# Fitting a minibinder to a family 19 glycoside hydrolase

The surface this binder covers is a patchwork of helices and loops, where aromatic and aliphatic side chains sit among asparagines and charged groups. It belongs to a glycoside hydrolase family 19 catalytic domain-containing protein from Flavobacteriaceae.

Target sequence: MNELILQLNTKYNTVLNKYGVSTQLQRSHFWAQLYHESKLTPQSENLNYSAKALTSTFKKYFKDIEAANKVARKPEQIANIVYANRYNNGDVESGDGWRYRGRGFIQLTFKANYEALAKHLSNDTILTEPDTLLSEANSLVSALWFWQTNKINSVITEDNDLSVQRVTKKINGGLNGINERTSLFKEVSKLKLT

Starting minibinder, 80 residues: QLLEEMQETMEEIRFVREELEEARRRSSSQRRRSSGGGSDDDDSDEEDDEQQPRLRRRLRFLFFQLRILRNRLQQQQQQQ

Here is the predicted structure of the unmutated complex.
């Protein structure tokens, strides 16, 4: 953890500053939260769900085990069903659900969100070649974009425990994982980040 | 259209929160049953052990989408 955070923090110092993540305290929160979310490994959404997992995770789309068994362990079919006709995705047959599945540190999902990031970057490559979001640079930029657009810096104060709670609510709407996020913040804050 | 997408996202957040809370109650009271469930359902038990992390990732997804939709709605209002 610590060596990876220090390497990324040094490599992307200019980009972090560009997005306003520039102080020791801001970087401590940023890296701790991002490590909790992704372990700093860009990944694509697996979607290789068992039938049981489908009924619990996508309860709206799979109300019984019989329906779930028809597509269990078929990630492309699953994605195209559960992400169809939402957020500018086309229907099941469009393939947009699989094409614009979750990627990167923040698991960016849906065509509309890929379009928003592409517009922010002034670069359509994220939209035409979605796998490029799995690069280290693009994954980090997507996280910084989220941090900036949600004004997460505005809830960081000198009260560290309260700030971790407020940042967590900005990210997941609640306090899910608050104990780990707090422990990570304390560990990461010992690193020289600026 | 954006308001309808926001409402559907909020409803989906509610469903996933309920499922996560149920999974937490099940985990806090559950013992692996020696009397017959565990050995025949090893894949099921593995999926259940990962259910809470999976549901938490789903909630992060939905909150990301909701915030992006809110920003897009604000942009539309500014351009009107």
């Amino acid at each position: 953890m610590n060596e990876l955070i220090l390497q990324l923090n040094t490599k992307y110092n200019t980009v972090l500053n560009k997005y306003g993540v520039s102080t020791q305290l801001q970087r401590s929160h940023f890296w701790a939260q991002l490590y909790h979310e992704s372990k700093l490994t860009p990944q694509s959404e697996n979607l290789n769900y068992s039938a049981k997992a489908l009924t619990s995770t996508f309860k709206k789309y799979f109300k019984d085990i019989e329906a779930a068994n028809k597509v269990a362990r078929k990630p492309e079919q699953i994605a195209n069903i559960v992400y169809a006709n939402r957020y500018n995705n086309g229907d099941v047959e469009s393939g947009d659900g699989w094409r614009y599945r979750g990627r990167g540190f923040i698991q960016l999902t849906f065509k509309a969100n890929y379009e928003a990031l592409a517009k922010h970057l002034s670069n359509d490559t994220i939209l035409t070649e979605p796998d490029t979001l799995l690069s280290e640079a693009n994954s980090l930029v997507s996280a910084l974009w989220f941090w900036q657009t949600n004004k997460i810096n505005s809830v960081i104060t000198e009260d560290n425990d309260l700030s971790v709670q407020r940042v967590t609510k900005k990210i997941n709407g609640g306090l899910n994982g608050i104990n780990e996020r707090t422990s990570l913040f304390k560990e990461v804050s010992k690193l020289k980040l600026t | 259209q954006l308001l309808e997408e926001m409402q559907e996202t909020m409803e989906e957040i509610r469903f996933v929160r309920e499922e996560l809370e149920e999974a937490r109650r099940r985990s806090s009271s559950q013992r692996r049953r020696s009397s017959g469930g565990g050995s025949d359902d090893d894949d099921s038990d593995e999926e259940d052990d990962e259910q809470q992390p999976r549901l938490r990732r789903r909630l992060r997804f939905l909150f990301f989408q909701l915030r992006i939709l809110r920003n897009r709605l604000q942009q539309q209002q500014q351009q009107q």

Every structure and change in binding here comes from computation, not measurement.

The binder initially meets the target through helices 1 and 3. Each mutant is made from, and compared with, the best binder so far, called the baseline.

## R24Y and Q65F

Might this mutant be expected to bind the target more poorly?

Prediction: Yes, poorer binding is expected. The binder's Arg24, on helix 1, only grazes target Asn176, but Gln65, on helix 3, rests against target Tyr87 and Phe110 and hydrogen-bonds to Asn113. Phenylalanine cannot make that bond, which may matter, though the mutant has no reliable pose to inspect. Neither mutation is kept.

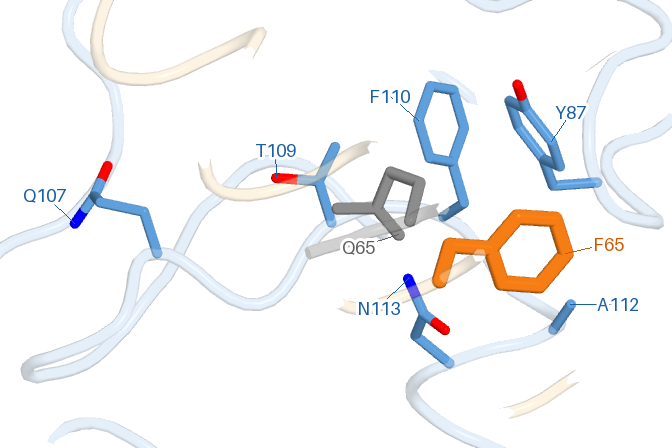
Q65F near target Tyr87, Phe110 and Asn113, with the old side chain gray, the new one orange and target residues blue. Only one of the repeated predictions is pictured each time, with dashes for its possible hydrogen bonds; some don't hold up in repeat predictions, and the text doesn't count them.

## E12R, R56Q, F61M and F64L

Would you expect these mutations to destabilise the complex?

Prediction: Yes, it is likely destabilised, so the baseline stays. E12R puts a positive charge where the binder had a salt bridge to target Arg86. The other mutations alter helix 3 residues lying against target Asn176, Thr109, Ile106 and Phe146. Repulsion and lost packing are both plausible, but the mutant's placement is uncertain.

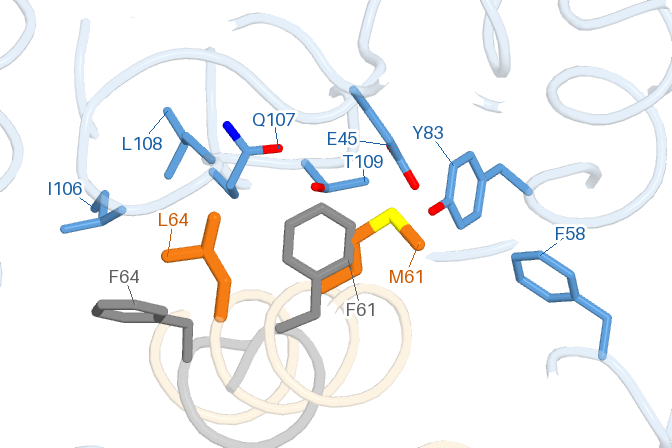
F61M and F64L laid onto the baseline pose, near target Ile106, Gln107 and Thr109.

## E5V and F63S

What is this pair's effect on binding?

Prediction: Negative. The binder's Glu5, on helix 1, hardly reaches target Tyr87, while Phe63, on helix 3, covers target Asn172 and Gly173. Trading that broad ring for a small serine seems the likelier problem, although no dependable pose confirms it. Both mutations are dropped.

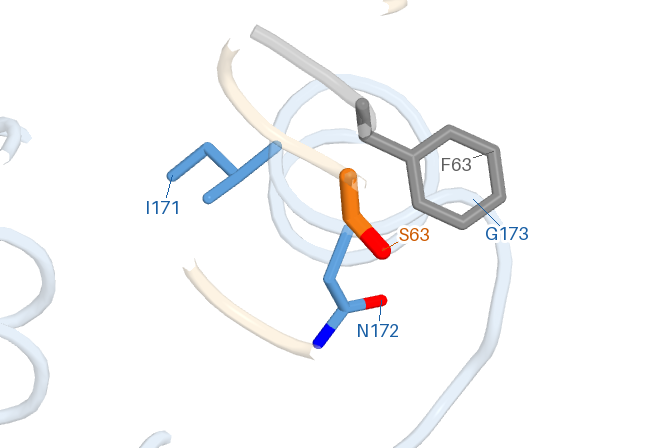
F63S beside target Ile171, Asn172 and Gly173.

## E19M, D48Y and L55F

Can these mutations be regarded as beneficial for engaging the target?

Prediction: No, they are detrimental, and the baseline holds. Methionine cannot preserve the salt bridge from binder Glu19 to target Lys59. The new aromatics replace binder Asp48, which has no steady contact, and Leu55, which just brushes target Thr57. They may offer little in return, but the mutant cannot be placed with confidence.

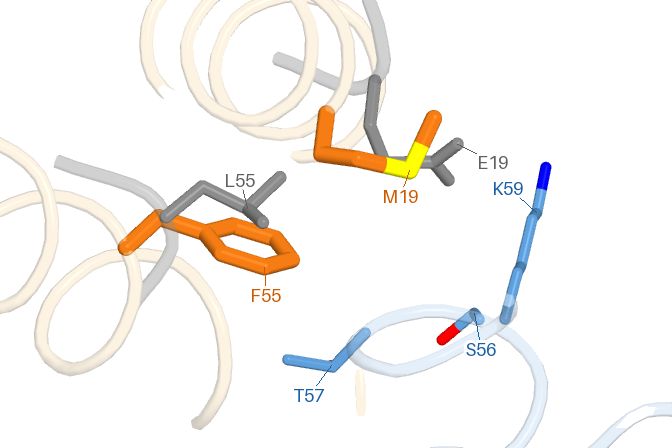
E19M and L55F with target Ser56, Thr57 and Lys59.

## E12D and R56Q

Does binding get worse or better with this mutant?

Prediction: Most likely neither. The binder's shorter Asp12 keeps the salt bridge to target Arg86, and its Glu5 and Glu8 now join in. Binder Gln56 largely loses arginine's contact with target Asn176. Since R56Q is tolerated here, it probably does not explain the earlier setback alone. The baseline is unchanged.

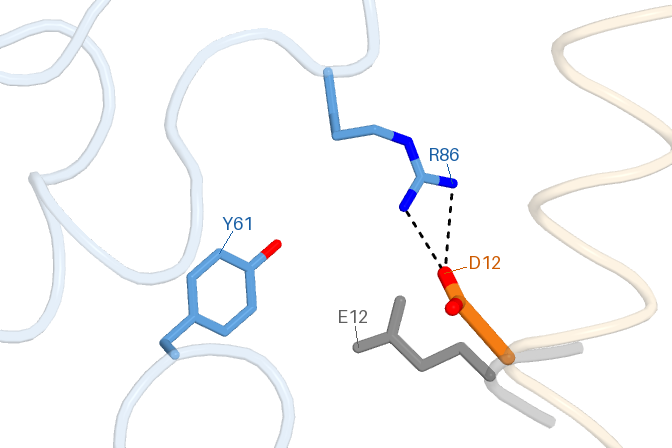
E12D near target Tyr61 and Arg86.

## R60I and F61M

Keep or toss, binding-wise?

Prediction: Keep; binding improves. On helix 3, binder Arg60 forms a salt bridge with target Glu37 but also sits near the positive Arg181. Isoleucine gives up both interactions and nestles against target Glu37, Phe146 and Ile171. Binder Met61 retains the contact with target Thr109 and adds Phe110.

A hydrophobic side chain may suit position 60 better than a charge, though neither mutation is tested alone. Both enter the baseline.

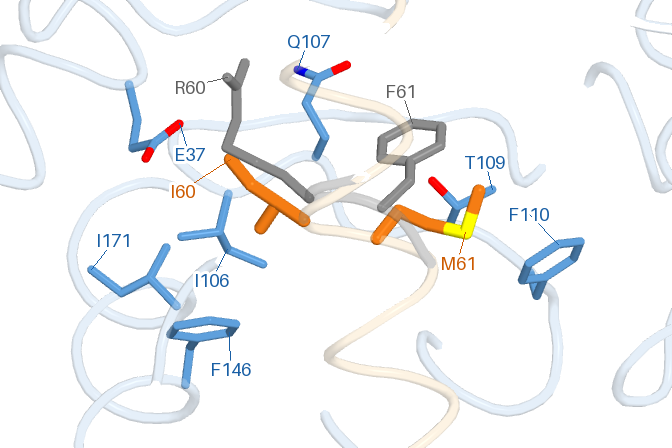
R60I and F61M among target Glu37, Thr109, Phe110, Phe146 and Ile171.

## R58A

Might the R58A mutant bind more poorly?

Prediction: Yes, it should, so arginine stays. Binder Arg58, on helix 3, lies against the target's Phe58. Arginine's long side chain can cover an aromatic ring in a way that alanine's methyl group cannot. Lost packing is a reasonable inference, though the mutant yields no trustworthy pose.

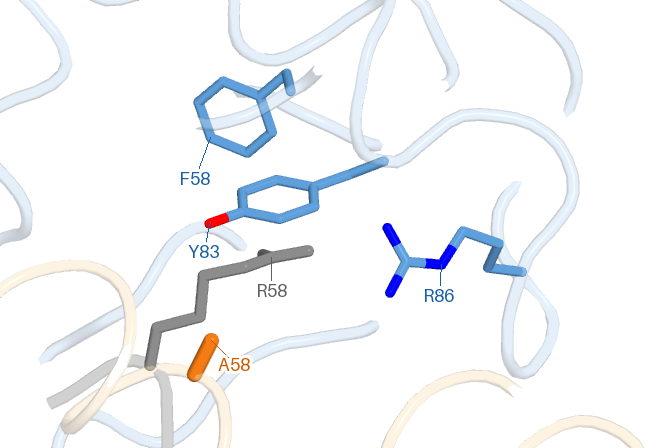
R58A near target Phe58, Tyr83 and Arg86.

## R17K, S44L, M61F and L69Q

Would you expect this set to destabilise the complex?

Prediction: Yes, destabilisation is likely. Binder Lys17 loses arginine's hydrogen bond to the backbone of target Gly173. Meanwhile, binder Leu44 meets target Lys52, Phe61 spreads across target residues 107 to 110 and Asn113, and position 69 still only skims target Tyr87.

The lost bond may outweigh the broader packing, but the effects cannot be separated. The set is discarded.

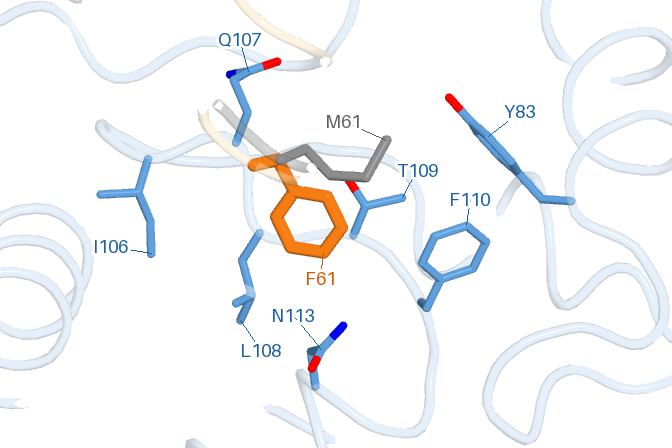
M61F against target Gln107, Leu108, Thr109, Phe110 and Asn113.

## N71E

What does N71E do to binding?

Prediction: Positive. Neither asparagine nor glutamate at this helix 3 position touches the target steadily. Elsewhere, binder Met61 gains contact with target Leu108, and binder Phe64 with target Asn113. The effect may be indirect, as the position's own contacts do not explain it. N71E joins the baseline.

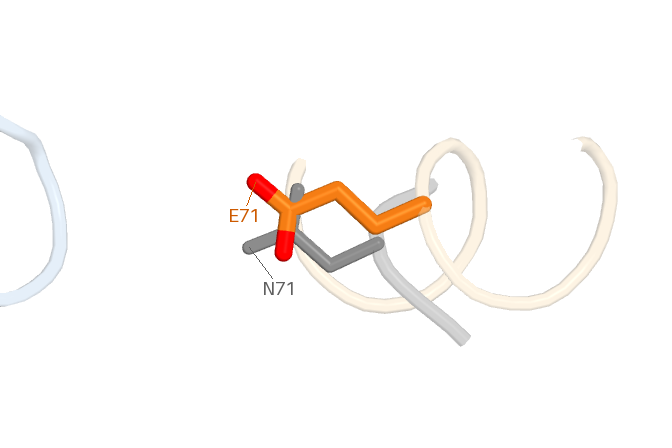
N71E, with no target residue close enough to draw.

## E47D

Can E47D be considered beneficial for binding?

Prediction: No, it is inconsequential. The shorter acid on helix 2 keeps the salt bridge to target Arg73 and the contact with Ala53, and adds a hydrogen bond to target Ser50. That extra bond brings no clear predicted gain, so the baseline keeps glutamate.

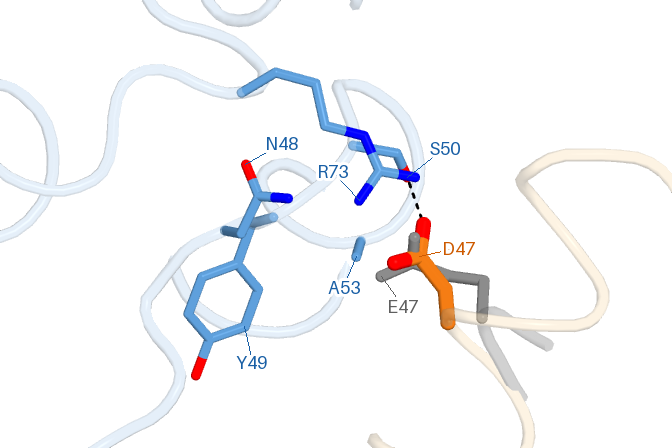
E47D beside target Ser50, Ala53 and Arg73.

## T9G and I60H

Can you tell whether binding gets worse or better with this pair?

Prediction: Far worse, most likely. Glycine removes the hydrogen bonds from binder Thr9 to target Arg86 and Tyr87, and may loosen helix 1. Binder His60 still touches target Phe146 and Ile171 and bonds to the Ile106 backbone, but brings a polar ring into hydrophobic surroundings. Binder Phe64 also loses contact with target Thr149 and Asn150. Either mutation could be responsible, and neither is kept.

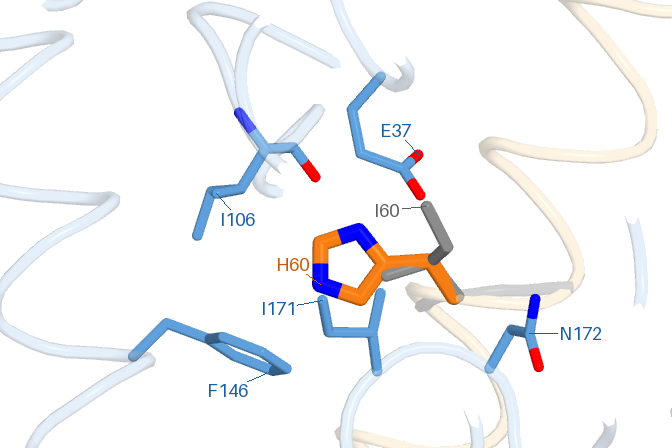
I60H among target Glu37, Ile106, Phe146 and Ile171.

## D42I, E47D, R67K and I68Q

As far as binding goes, keep or toss?

Prediction: Keep; binding improves. On helix 3, binder Gln68 hydrogen-bonds to target Asn113, which isoleucine scarcely reached. Binder Lys67 preserves the bond to target Asn150 and adds one to the Lys170 backbone, without arginine's close approach to that residue's positive charge. Binder Asp47 again bonds to target Ser50, while loop position 42 makes no steady contact.

Because E47D alone looks neutral, the helix 3 mutations are plausible contributors. All four carry forward.

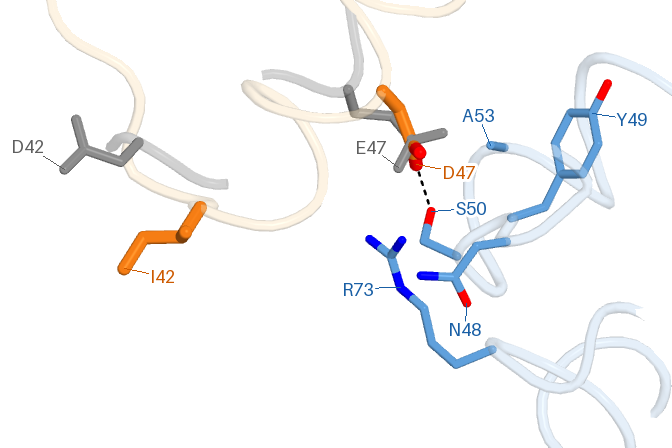
E47D and D42I, shown with target Ser50, Ala53 and Arg73.

## R54H

Should we expect poorer binding from R54H?

Prediction: Yes, far poorer. Binder Arg54, on helix 3, hydrogen-bonds to target Asn46 and to the backbones of Asn46 and Asn48. Histidine instead bonds to target Tyr49 and touches Tyr49 and Phe58, apparently too short to maintain the old network. Salt bridges from binder Glu46 to target Arg73 and binder Arg56 to target Glu37 also vanish, although binder Glu19 gains one to target Lys59. Arginine stays.

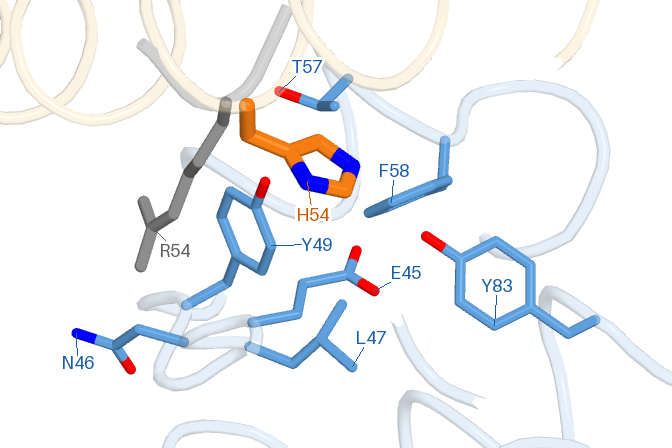
R54H near target Asn46, Tyr49 and Phe58.

## E50N, R57H and Q65N

Would these mutations destabilise the complex?

Prediction: No, it is likely stabilised. Binder His57 stays against target Gln107 and adds a hydrogen bond to the Glu37 backbone. Binder Asn65 leaves target Phe110 but retains the Tyr87 contact and Asn113 bond. Loop position 50 gives up only a glancing contact with target Asn46. The new backbone bond may help, but no mutation is isolated. All three join the baseline.

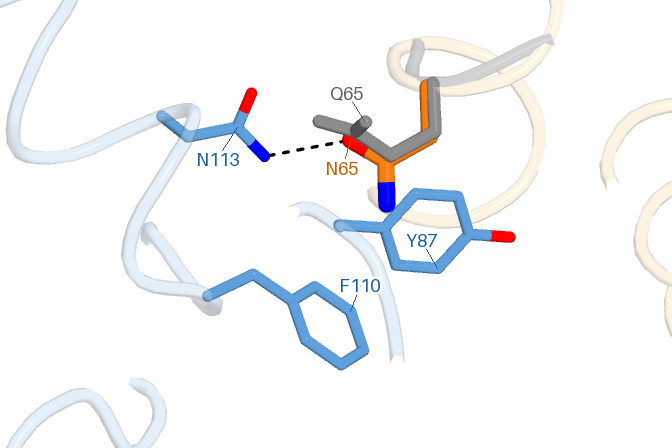
Q65N with target Tyr87, Phe110 and Asn113.

## F15Y, D43E and R54H

How does this combination affect binding?

Prediction: Negatively. Binder His54 again exchanges the bonds to target Asn46 for one to Tyr49. On helix 1, binder Tyr15 keeps contact with target Lys59 but loses Thr57, and loop position 43 remains without a steady partner. Given its result alone, R54H is the main suspect. The baseline holds.

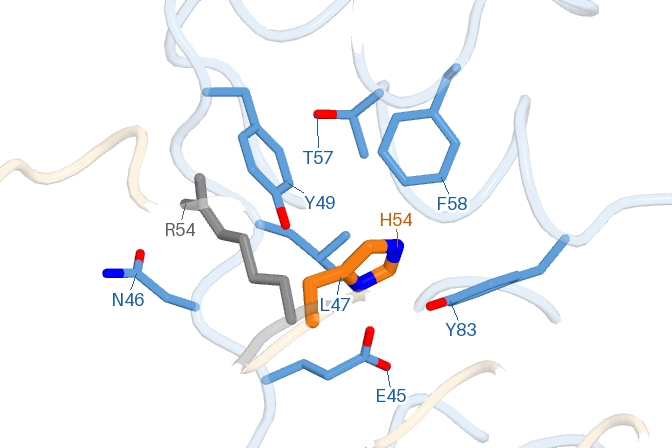
R54H alongside target Asn46, Tyr49, Thr57 and Phe58.

## S44E

Can S44E be regarded as helpful for engaging the target?

Prediction: No, it makes little difference. Neither serine nor glutamate at this helix 2 position has a lasting target contact, so the added charge presumably faces solvent. It is not adopted.

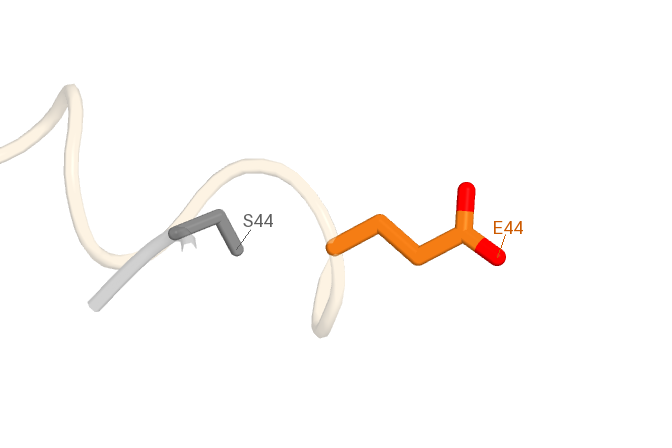
S44E, with the old binder laid onto the new pose and no target residue near enough to draw.

## What this target wants from a binder

The best design carries D42I, E47D, E50N, R57H, R60I, F61M, Q65N, R67K, I68Q and N71E. It is predicted to bind far better than the start, with a confidently modelled interface.

Final sequence: QLLEEMQETMEEIRFVREELEEARRRSSSQRRRSSGGGSDDIDSDEDDDNQQPRLRHRLIMLFFNLKQLRERLQQQQQQQ

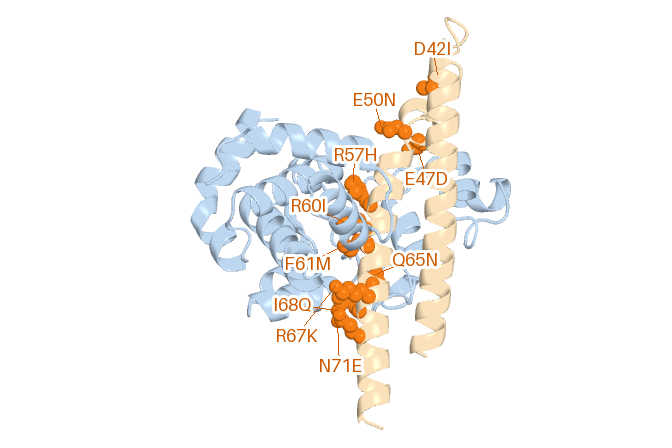
The final complex, with the target pale blue, the binder pale orange and side chains that differ from the start as orange spheres.

The predictions favor a hydrophobic centre on helix 3. Binder Ile60 meets target Phe146 and Ile171, and Met61 lies along target residues 107 to 109. Binder Phe63 covers target Asn172 and Gly173, while Phe64 reaches target Trp145 and Phe146.

Around that centre, they favor long arginines at binder positions 54 and 58, each supported by a single mutation, and hydrogen-bonding side chains at 57, 65 and 67, supported only in combinations. Glutamate at 71 is also favored, for reasons that remain unclear. On helix 1, the preferred design offers target Arg86 an acid at position 12, and keeps Thr9 and Arg17 for hydrogen bonds to the target's loops.

The predictions argue against shortening binder Arg54 or Arg58. More tentatively, they disfavor a polar residue at 60, a positive charge at 12, a small side chain at 63 and an aromatic at 65. Extra contacts alone are a poor guide, since several mutants gain them with no predicted benefit.